# Nanobody variants against an Olsenella DUF6985 protein

The target is a DUF6985 domain-containing protein from Olsenella.

Target sequence: MSSITREVWGRKLKLEVYPEGGKSQSDAQSLALERLCSAWDAVNKSASKLKEYCAKDGDGGDMENVFRYVTPRYLFLPKTQRKRTVALMCEYRFDPEHGIALVFENETLREIGLQDIIL

Starting nanobody, numbered sequentially along the chain: QVQLVESGGRLVQTGGSLRLSCAASGDLSRLDTAGWFRQAPGKEREFVAAISRTGRRTYYADSVAGRFTISRDNAKNTVALQMNSLKPEDTAIYYCAAYRLSGSAPPEFYWGQGTQVTVSS

Computed backbone of the complex, before any changes:
Amino acid sequence: MSSITREVWGRKLKLEVYPEGGKSQSDAQSLALERLCSAWDAVNKSASKLKEYCAKDGDGGDMENVFRYVTPRYLFLPKTQRKRTVALMCEYRFDPEHGIALVFENETLREIGLQDIIL
Amino acid sequence: QVQLVESGGRLVQTGGSLRLSCAASGDLSRLDTAGWFRQAPGKEREFVAAISRTGRRTYYADSVAGRFTISRDNAKNTVALQMNSLKPEDTAIYYCAAYRLSGSAPPEFYWGQGTQVTVSS
């Protein structure tokens, strides 16, 4: 199991890396991770869309500090065949069991939602 | 703890159809994603299909898209894979899988023991 350390929304975080299906990364999963790491600004730019998503819940409309509601924890690498895909998996105050997934395809944010969007 | 048991694998002719079933011993509705993987002799296990908890989202490997259909029945605690237009290249052991993905804990992966599908020329 590997980890990376990166700045996410102004904080330096250690993120563990979990490939789909267990312990080993395929070449495609490794490439997807490498490419997102080389274009990491995409992750930091996702903060505005994350704030929009979180504003739908309770008193989450005051989103100046995203870390009041969301804590990034790990990266999940789906098995992909066509698009480089990495999911940033986060704790979420309003759904602590499932959290939030931010799905990046080809180094671009595709979708924010519950874990099942990772497909 | 969830246990998964596959059934339905057998020998079929090229162009034929086959339906695989996966029965869960625990409450399958608590797992976020269910899916199928396969492994041909001498090759790495590869992804085939996945379905979300609600069934709203499905994903297929390019090699099976349009021919295979995944479905899920949480009331019956089952996942199924309908395989049509089978090719010799589909010959493999097929494994049912289910995952729980949590933002606060490491992912959980559950695997079945596999069922053999053989597609003859």

All structures and binding changes here are computed predictions, not measurements.

## 1. Y59K/L101V/S102P

Does Y59K/L101V/S102P improve on the starting nanobody, our parent sequence? No, predicted binding declines sharply. In the parent, CDR2 Tyr59 rests on target Leu119. In CDR3, Leu101 lies against target Phe76 and Gln115, and the Ser102 backbone hydrogen-bonds to target Tyr74. The variant cannot be placed reliably. Proline may distort the loop, but the mutations cannot be judged separately.

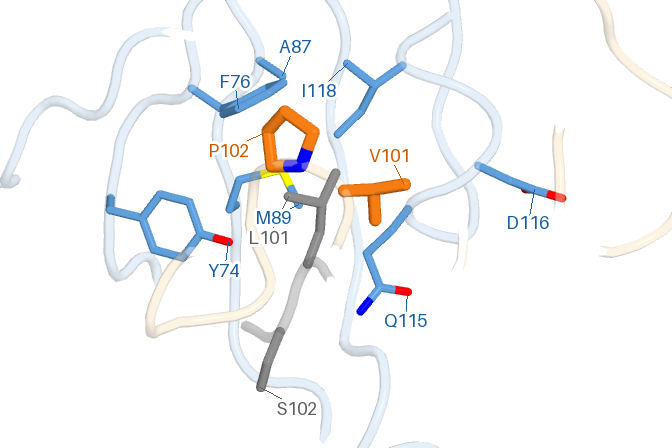
L101V/S102P overlaid on the parent pose near target Tyr74, Phe76 and Gln115, with old side chains gray, new ones orange and target residues blue. In every panel, a dashed line is a polar contact in that particular model; only those that persist from model to model count as bonds in the text.

## 2. I51M

Would you regret ordering I51M? Not really; predicted binding is about the same. Isoleucine and methionine at this CDR2 position both only graze target Leu119, so the longer side chain adds little. We keep the parent sequence.

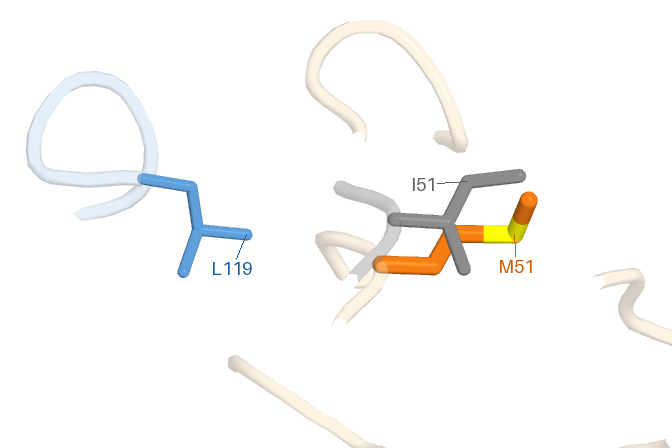
I51M beside target Leu119.

## 3. A50V/R56S

Where does A50V/R56S belong: stronger, weaker or unchanged? Stronger, by prediction. In CDR2, Val50 settles against target Leu119, which alanine hardly reached, although binder Thr33 loosens there. Binder Arg56 had no steady partner, and serine just brushes target Asp116. Better hydrophobic packing is a plausible cause, though neither mutation is tested alone. Both enter the parent sequence.

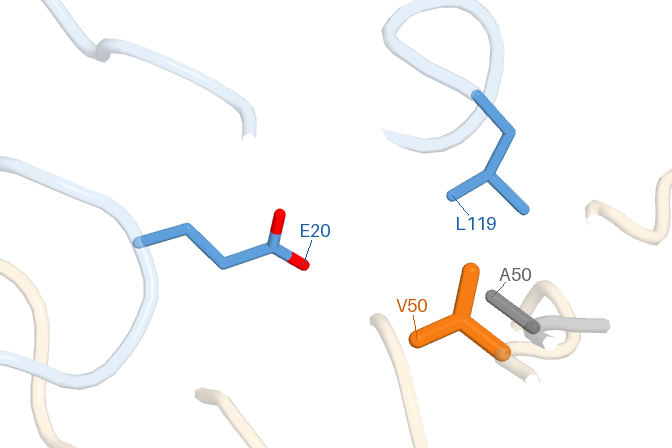
A50V near target Glu20 and Leu119.

## 4. D32R/L101V/S102Y

Does D32R/L101V/S102Y make a weaker binder? Yes, it is predicted to be far weaker. The parent's CDR1 Asp32 hydrogen-bonds to target Gln115, while its Leu101 and Ser102 engage target Phe76, Gln115 and Tyr74. Reversing a charge and resizing side chains may upset this patch, but there is no dependable pose to show how.

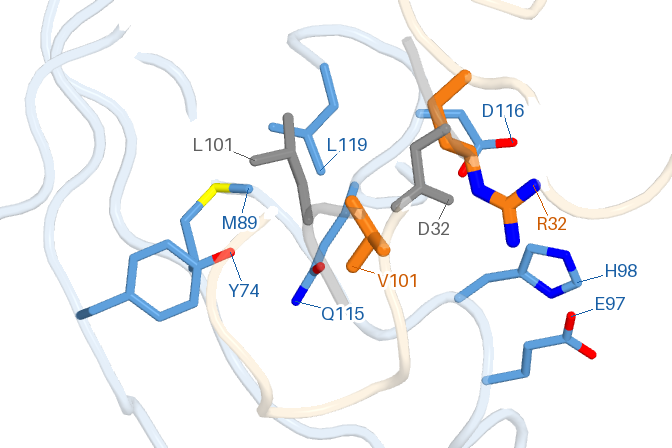
D32R/L101V near target Tyr74, His98 and Gln115.

## 5. L101I/G103D

What verdict would you give L101I/G103D? Unfavourable; modelled binding drops steeply, with no clear placement on the target. In the parent's CDR3, Leu101 meets target Phe76 and Gln115, and Gly103 skims target Arg73, Cys90, Glu91 and His98. Aspartate might crowd that spot or repel Glu91, and isoleucine's different branching could also contribute.

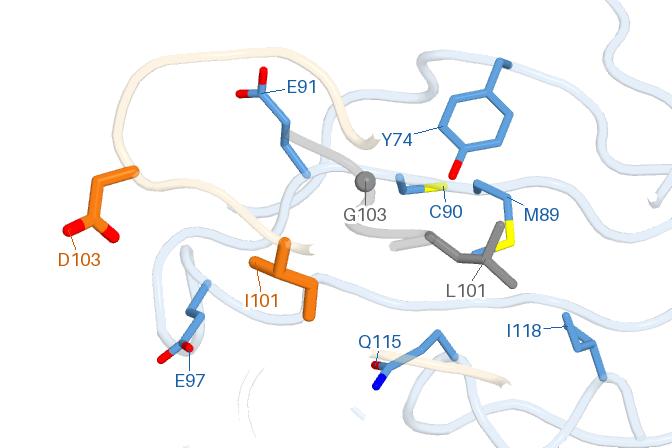
L101I/G103D overlaid on the parent pose near target Cys90, Glu91 and Gln115.

## 6. S102T/P106D

Does S102T/P106D bind better than the parent sequence? No, predicted binding declines. In CDR3, Thr102 hydrogen-bonds to the backbone of target Glu97, replacing serine's backbone bond to target Tyr74. Binder Pro106 only brushed target Tyr18; aspartate hydrogen-bonds to it and forms a salt bridge with target Arg73. But binder Leu101, Ser104 and Phe109 each lose packing, which may outweigh the new polar contacts.

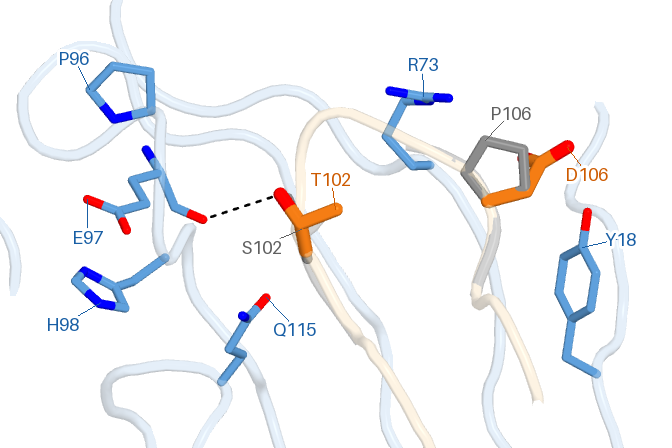
S102T/P106D with target Tyr18, Arg73 and Glu97.

## 7. S56K/Y99F

Is S56K/Y99F an order you would regret? Probably; computed binding gets much worse. Binder Ser56 lightly touches target Asp116, and CDR3 Tyr99 leans on and hydrogen-bonds to target Glu20. The variant adds a long cationic side chain and removes the tyrosine hydroxyl. It has no trustworthy pose, and the pairing leaves the cause open.

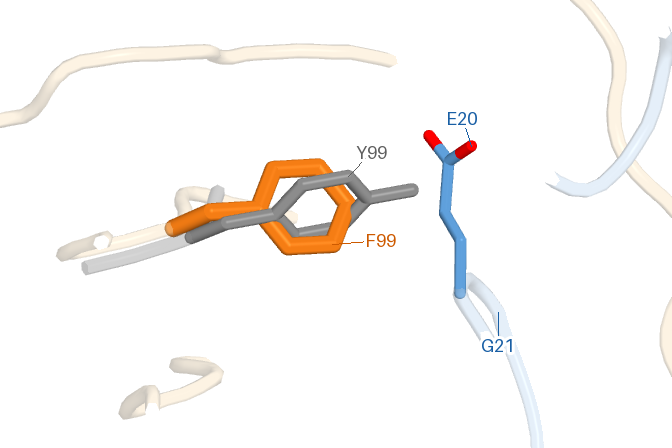
Y99F near target Glu20 and Gly21.

## 8. I51L

Is I51L a stronger binder, a weaker one or no different? Weaker, in the prediction. This CDR2 residue loses its faint contact with target Leu119, while binder Asp32 leaves target Gln115 for Leu119, giving up its hydrogen bond. Since methionine is tolerated, leucine's particular shape may act indirectly, by shifting the neighbouring loop.

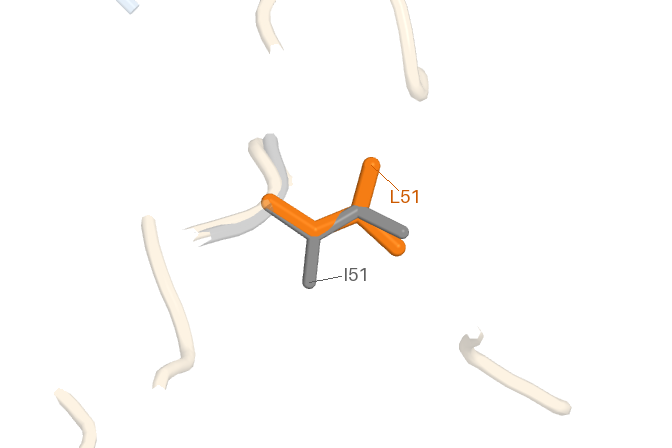
I51L, with the parent overlaid on the variant's pose.

## 9. R53Q

Does R53Q weaken binding? No, predicted binding is essentially unchanged. CDR2 Arg53 only skirts target His98 and Gln115, whereas glutamine makes a backbone hydrogen bond to target Glu97 in a different pose. The positive charge seems dispensable, but the parent sequence stays.

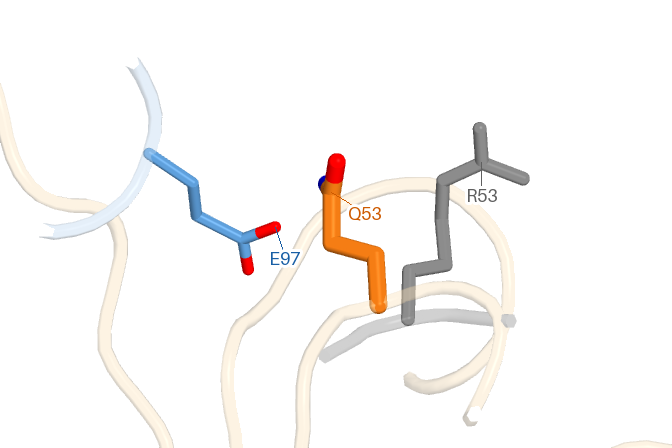
R53Q near target Glu97, with the parent overlaid on the variant's pose.

## 10. G103N

How would you judge G103N? Unfavourably; expected binding falls a long way, and no reliable pose emerges. Binder Gly103 lies close to target Cys90, Glu91 and His98. Since even a neutral replacement is costly on its own, CDR3 probably needs glycine's small size or backbone freedom here.

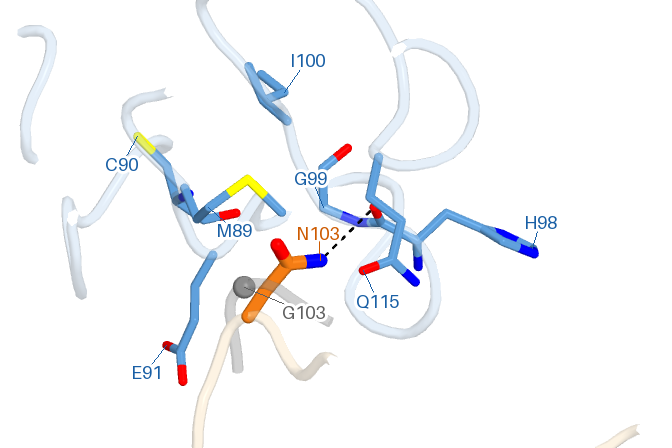
G103N among target Met89, Cys90, Glu91 and His98.

## 11. S56A/P107L

Has S56A/P107L improved binding? No, the prediction is a large decline. Binder Ser56 scarcely reaches target Asp116, but CDR3 Pro107 nestles against target Tyr18 and Tyr74. Proline suits aromatic faces and stiffens loops, making its loss the likelier cause, although neither mutation is isolated and the variant's placement is uncertain.

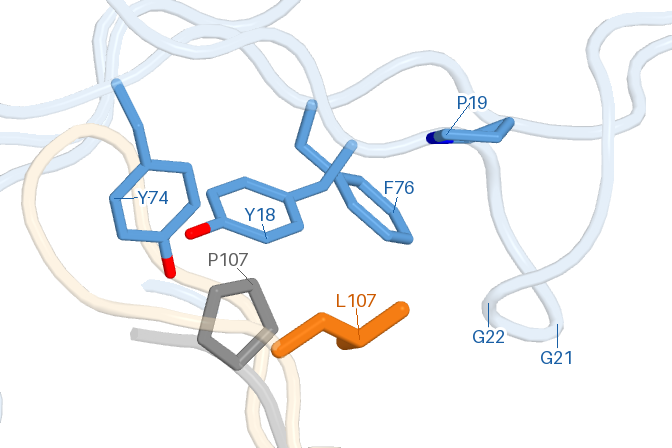
P107L overlaid on the parent pose near target Tyr18 and Tyr74.

## 12. R57Y

Would ordering R57Y bring regret? Probably; modelled binding is far worse, with no convincing pose. CDR2 Arg57 forms a salt bridge with target Glu111 and lies along target Ile117 and Leu119, despite the like charge of nearby target Arg110. Tyrosine offers a nonpolar surface but no positive tip, and this site may need both.

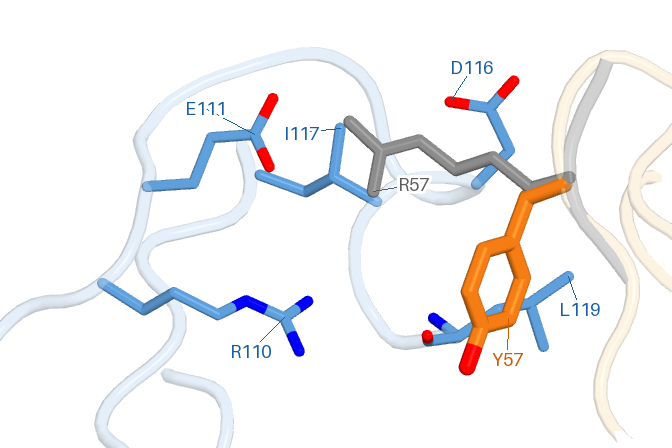
R57Y overlaid on the parent pose near target Arg110, Glu111 and Ile117.

## 13. F109V

Which bin takes F109V: stronger, weaker or no change? Much weaker, as computed. The ring of CDR3 Phe109 spans target Glu20, Gly21, Gly22 and Phe76. Glycines leave backbone exposed for a flat ring to cover, and valine is probably too short for the job. The variant finds no well-defined pose.

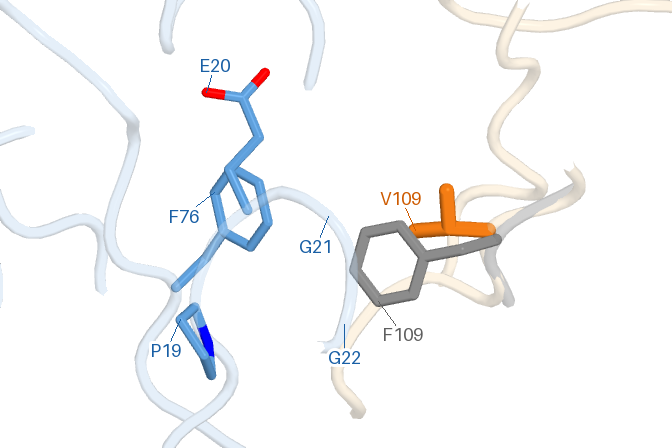
F109V overlaid on the parent pose near target Glu20, Gly21, Gly22 and Phe76.

## 14. R57L/Y99R/P107L

Is R57L/Y99R/P107L a weaker binder? Yes, by a wide predicted margin. It replaces the binder's arginine paired with target Glu111, its tyrosine bonded to target Glu20 and its proline against target Tyr18 and Tyr74. Any of these losses could matter, and without a credible pose we cannot say what the replacements touch.

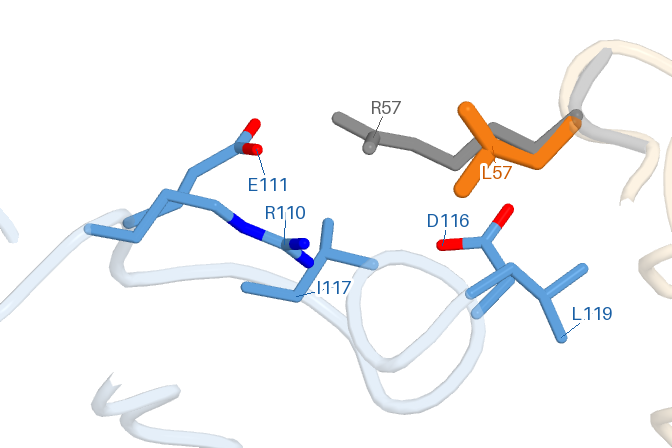
R57L overlaid on the parent pose near target Glu111, Ile117 and Leu119.

## 15. T33V

What is your verdict on T33V? Favourable; predicted binding goes up. CDR1 Thr33 only grazes target Leu119, whereas valine sits against it. Swapping a hydroxyl for a methyl preserves the shape and likely suits leucine's nonpolar surface better. The gain comes even though binder Phe109 loses packing along target Glu20 to Gly22. T33V joins the parent sequence.

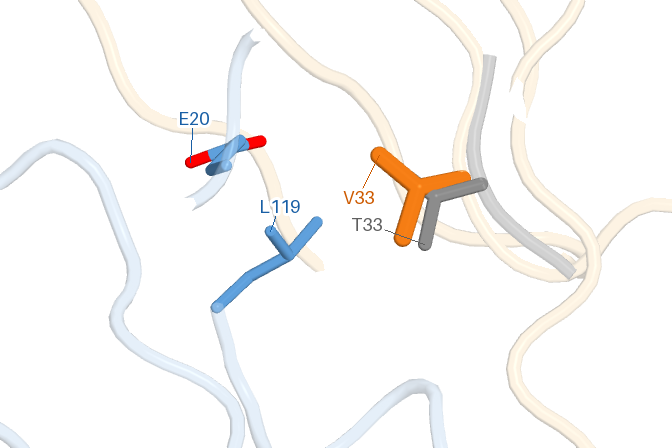
T33V near target Glu20 and Leu119.

## 16. V50A/Y99R/L101F

Does V50A/Y99R/L101F improve on this parent sequence? No, computed binding declines. Binder Arg99 trades tyrosine's hydrogen bond to target Glu20 for a salt bridge. Binder Phe101 reaches target Met89 but lacks leucine's backbone hydrogen bonds to target Tyr74 and Gln115, and binder Ala50 retreats from target Leu119. The losses may outweigh the gains, though no single mutation can be blamed.

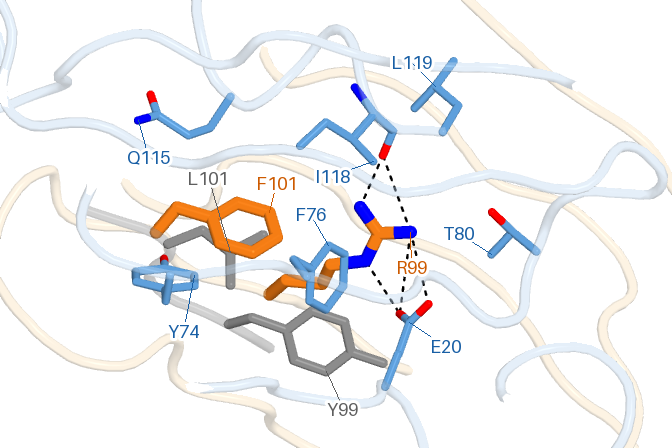
Y99R/L101F with target Glu20, Phe76, Gln115 and Ile118.

## 17. Y59R/Y99F/A105V

Would you be sorry to have ordered Y59R/Y99F/A105V? No, it improves predicted binding. CDR2 Tyr59 contacted target Thr80 and Gln81; arginine instead forms a salt bridge with target Glu20 and hydrogen-bonds to the backbone of target Lys79. Binder Phe99 loses the hydrogen bond to Glu20 but covers it and target Gly21. CDR3 Val105, like alanine, merely brushes target Tyr74. Arginine may take over as Glu20's polar partner, though its contribution is not isolated. All three mutations are kept.

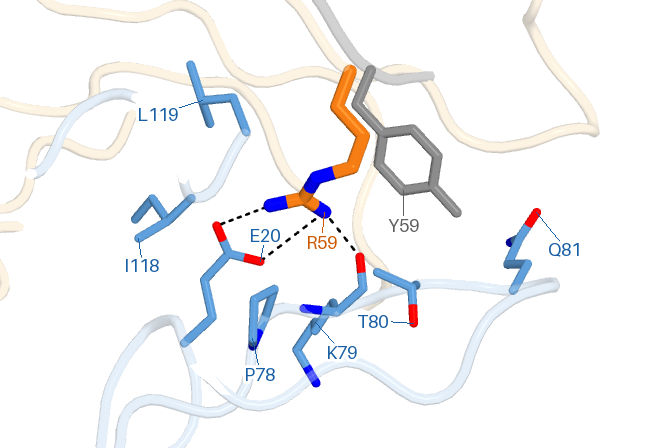
Y59R near target Glu20, Lys79, Thr80 and Gln81.

## What this target wants

Variant 17 is the best overall. It carries T33V/A50V/R56S/Y59R/Y99F/A105V and is predicted to bind far better than the start, with moderate confidence in its modelled interface.

Final sequence: QVQLVESGGRLVQTGGSLRLSCAASGDLSRLDVAGWFRQAPGKEREFVAVISRTGSRTRYADSVAGRFTISRDNAKNTVALQMNSLKPEDTAIYYCAAFRLSGSVPPEFYWGQGTQVTVSS

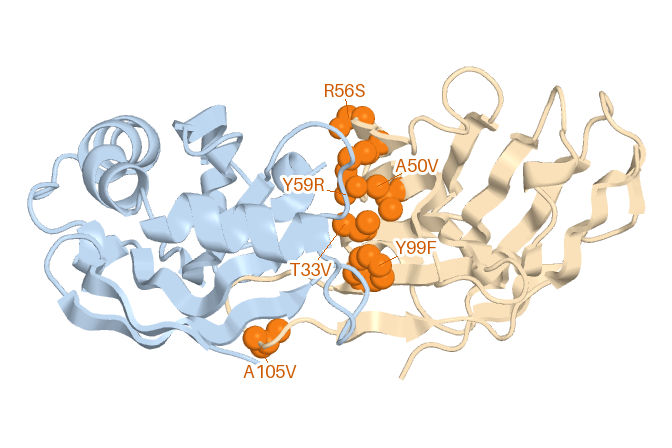
The final complex, with the target pale blue, the binder pale orange and side chains that differ from the start as orange spheres.

The predictions favour compact hydrophobic side chains around target Leu119, supplied by binder Val33 and Val50, with the cleanest evidence for Val33. They also favour arginines facing the target's acids: binder Arg57 at Glu111 and, in combination with binder Phe99, Arg59 at Glu20. Binder Asp32 supplies a polar partner for target Gln115.

In CDR3, they favour glycine at 103 and an aromatic ring at 109. Keeping binder Leu101, Ser102 and Pro107 against target Phe76, Tyr74 and Tyr18 also looks prudent, although that evidence comes from combined mutations.

The clearest mutations to avoid are R57Y, G103N and F109V, followed by I51L. Nor do the predictions reliably reward new salt bridges when existing packing is lost along the way.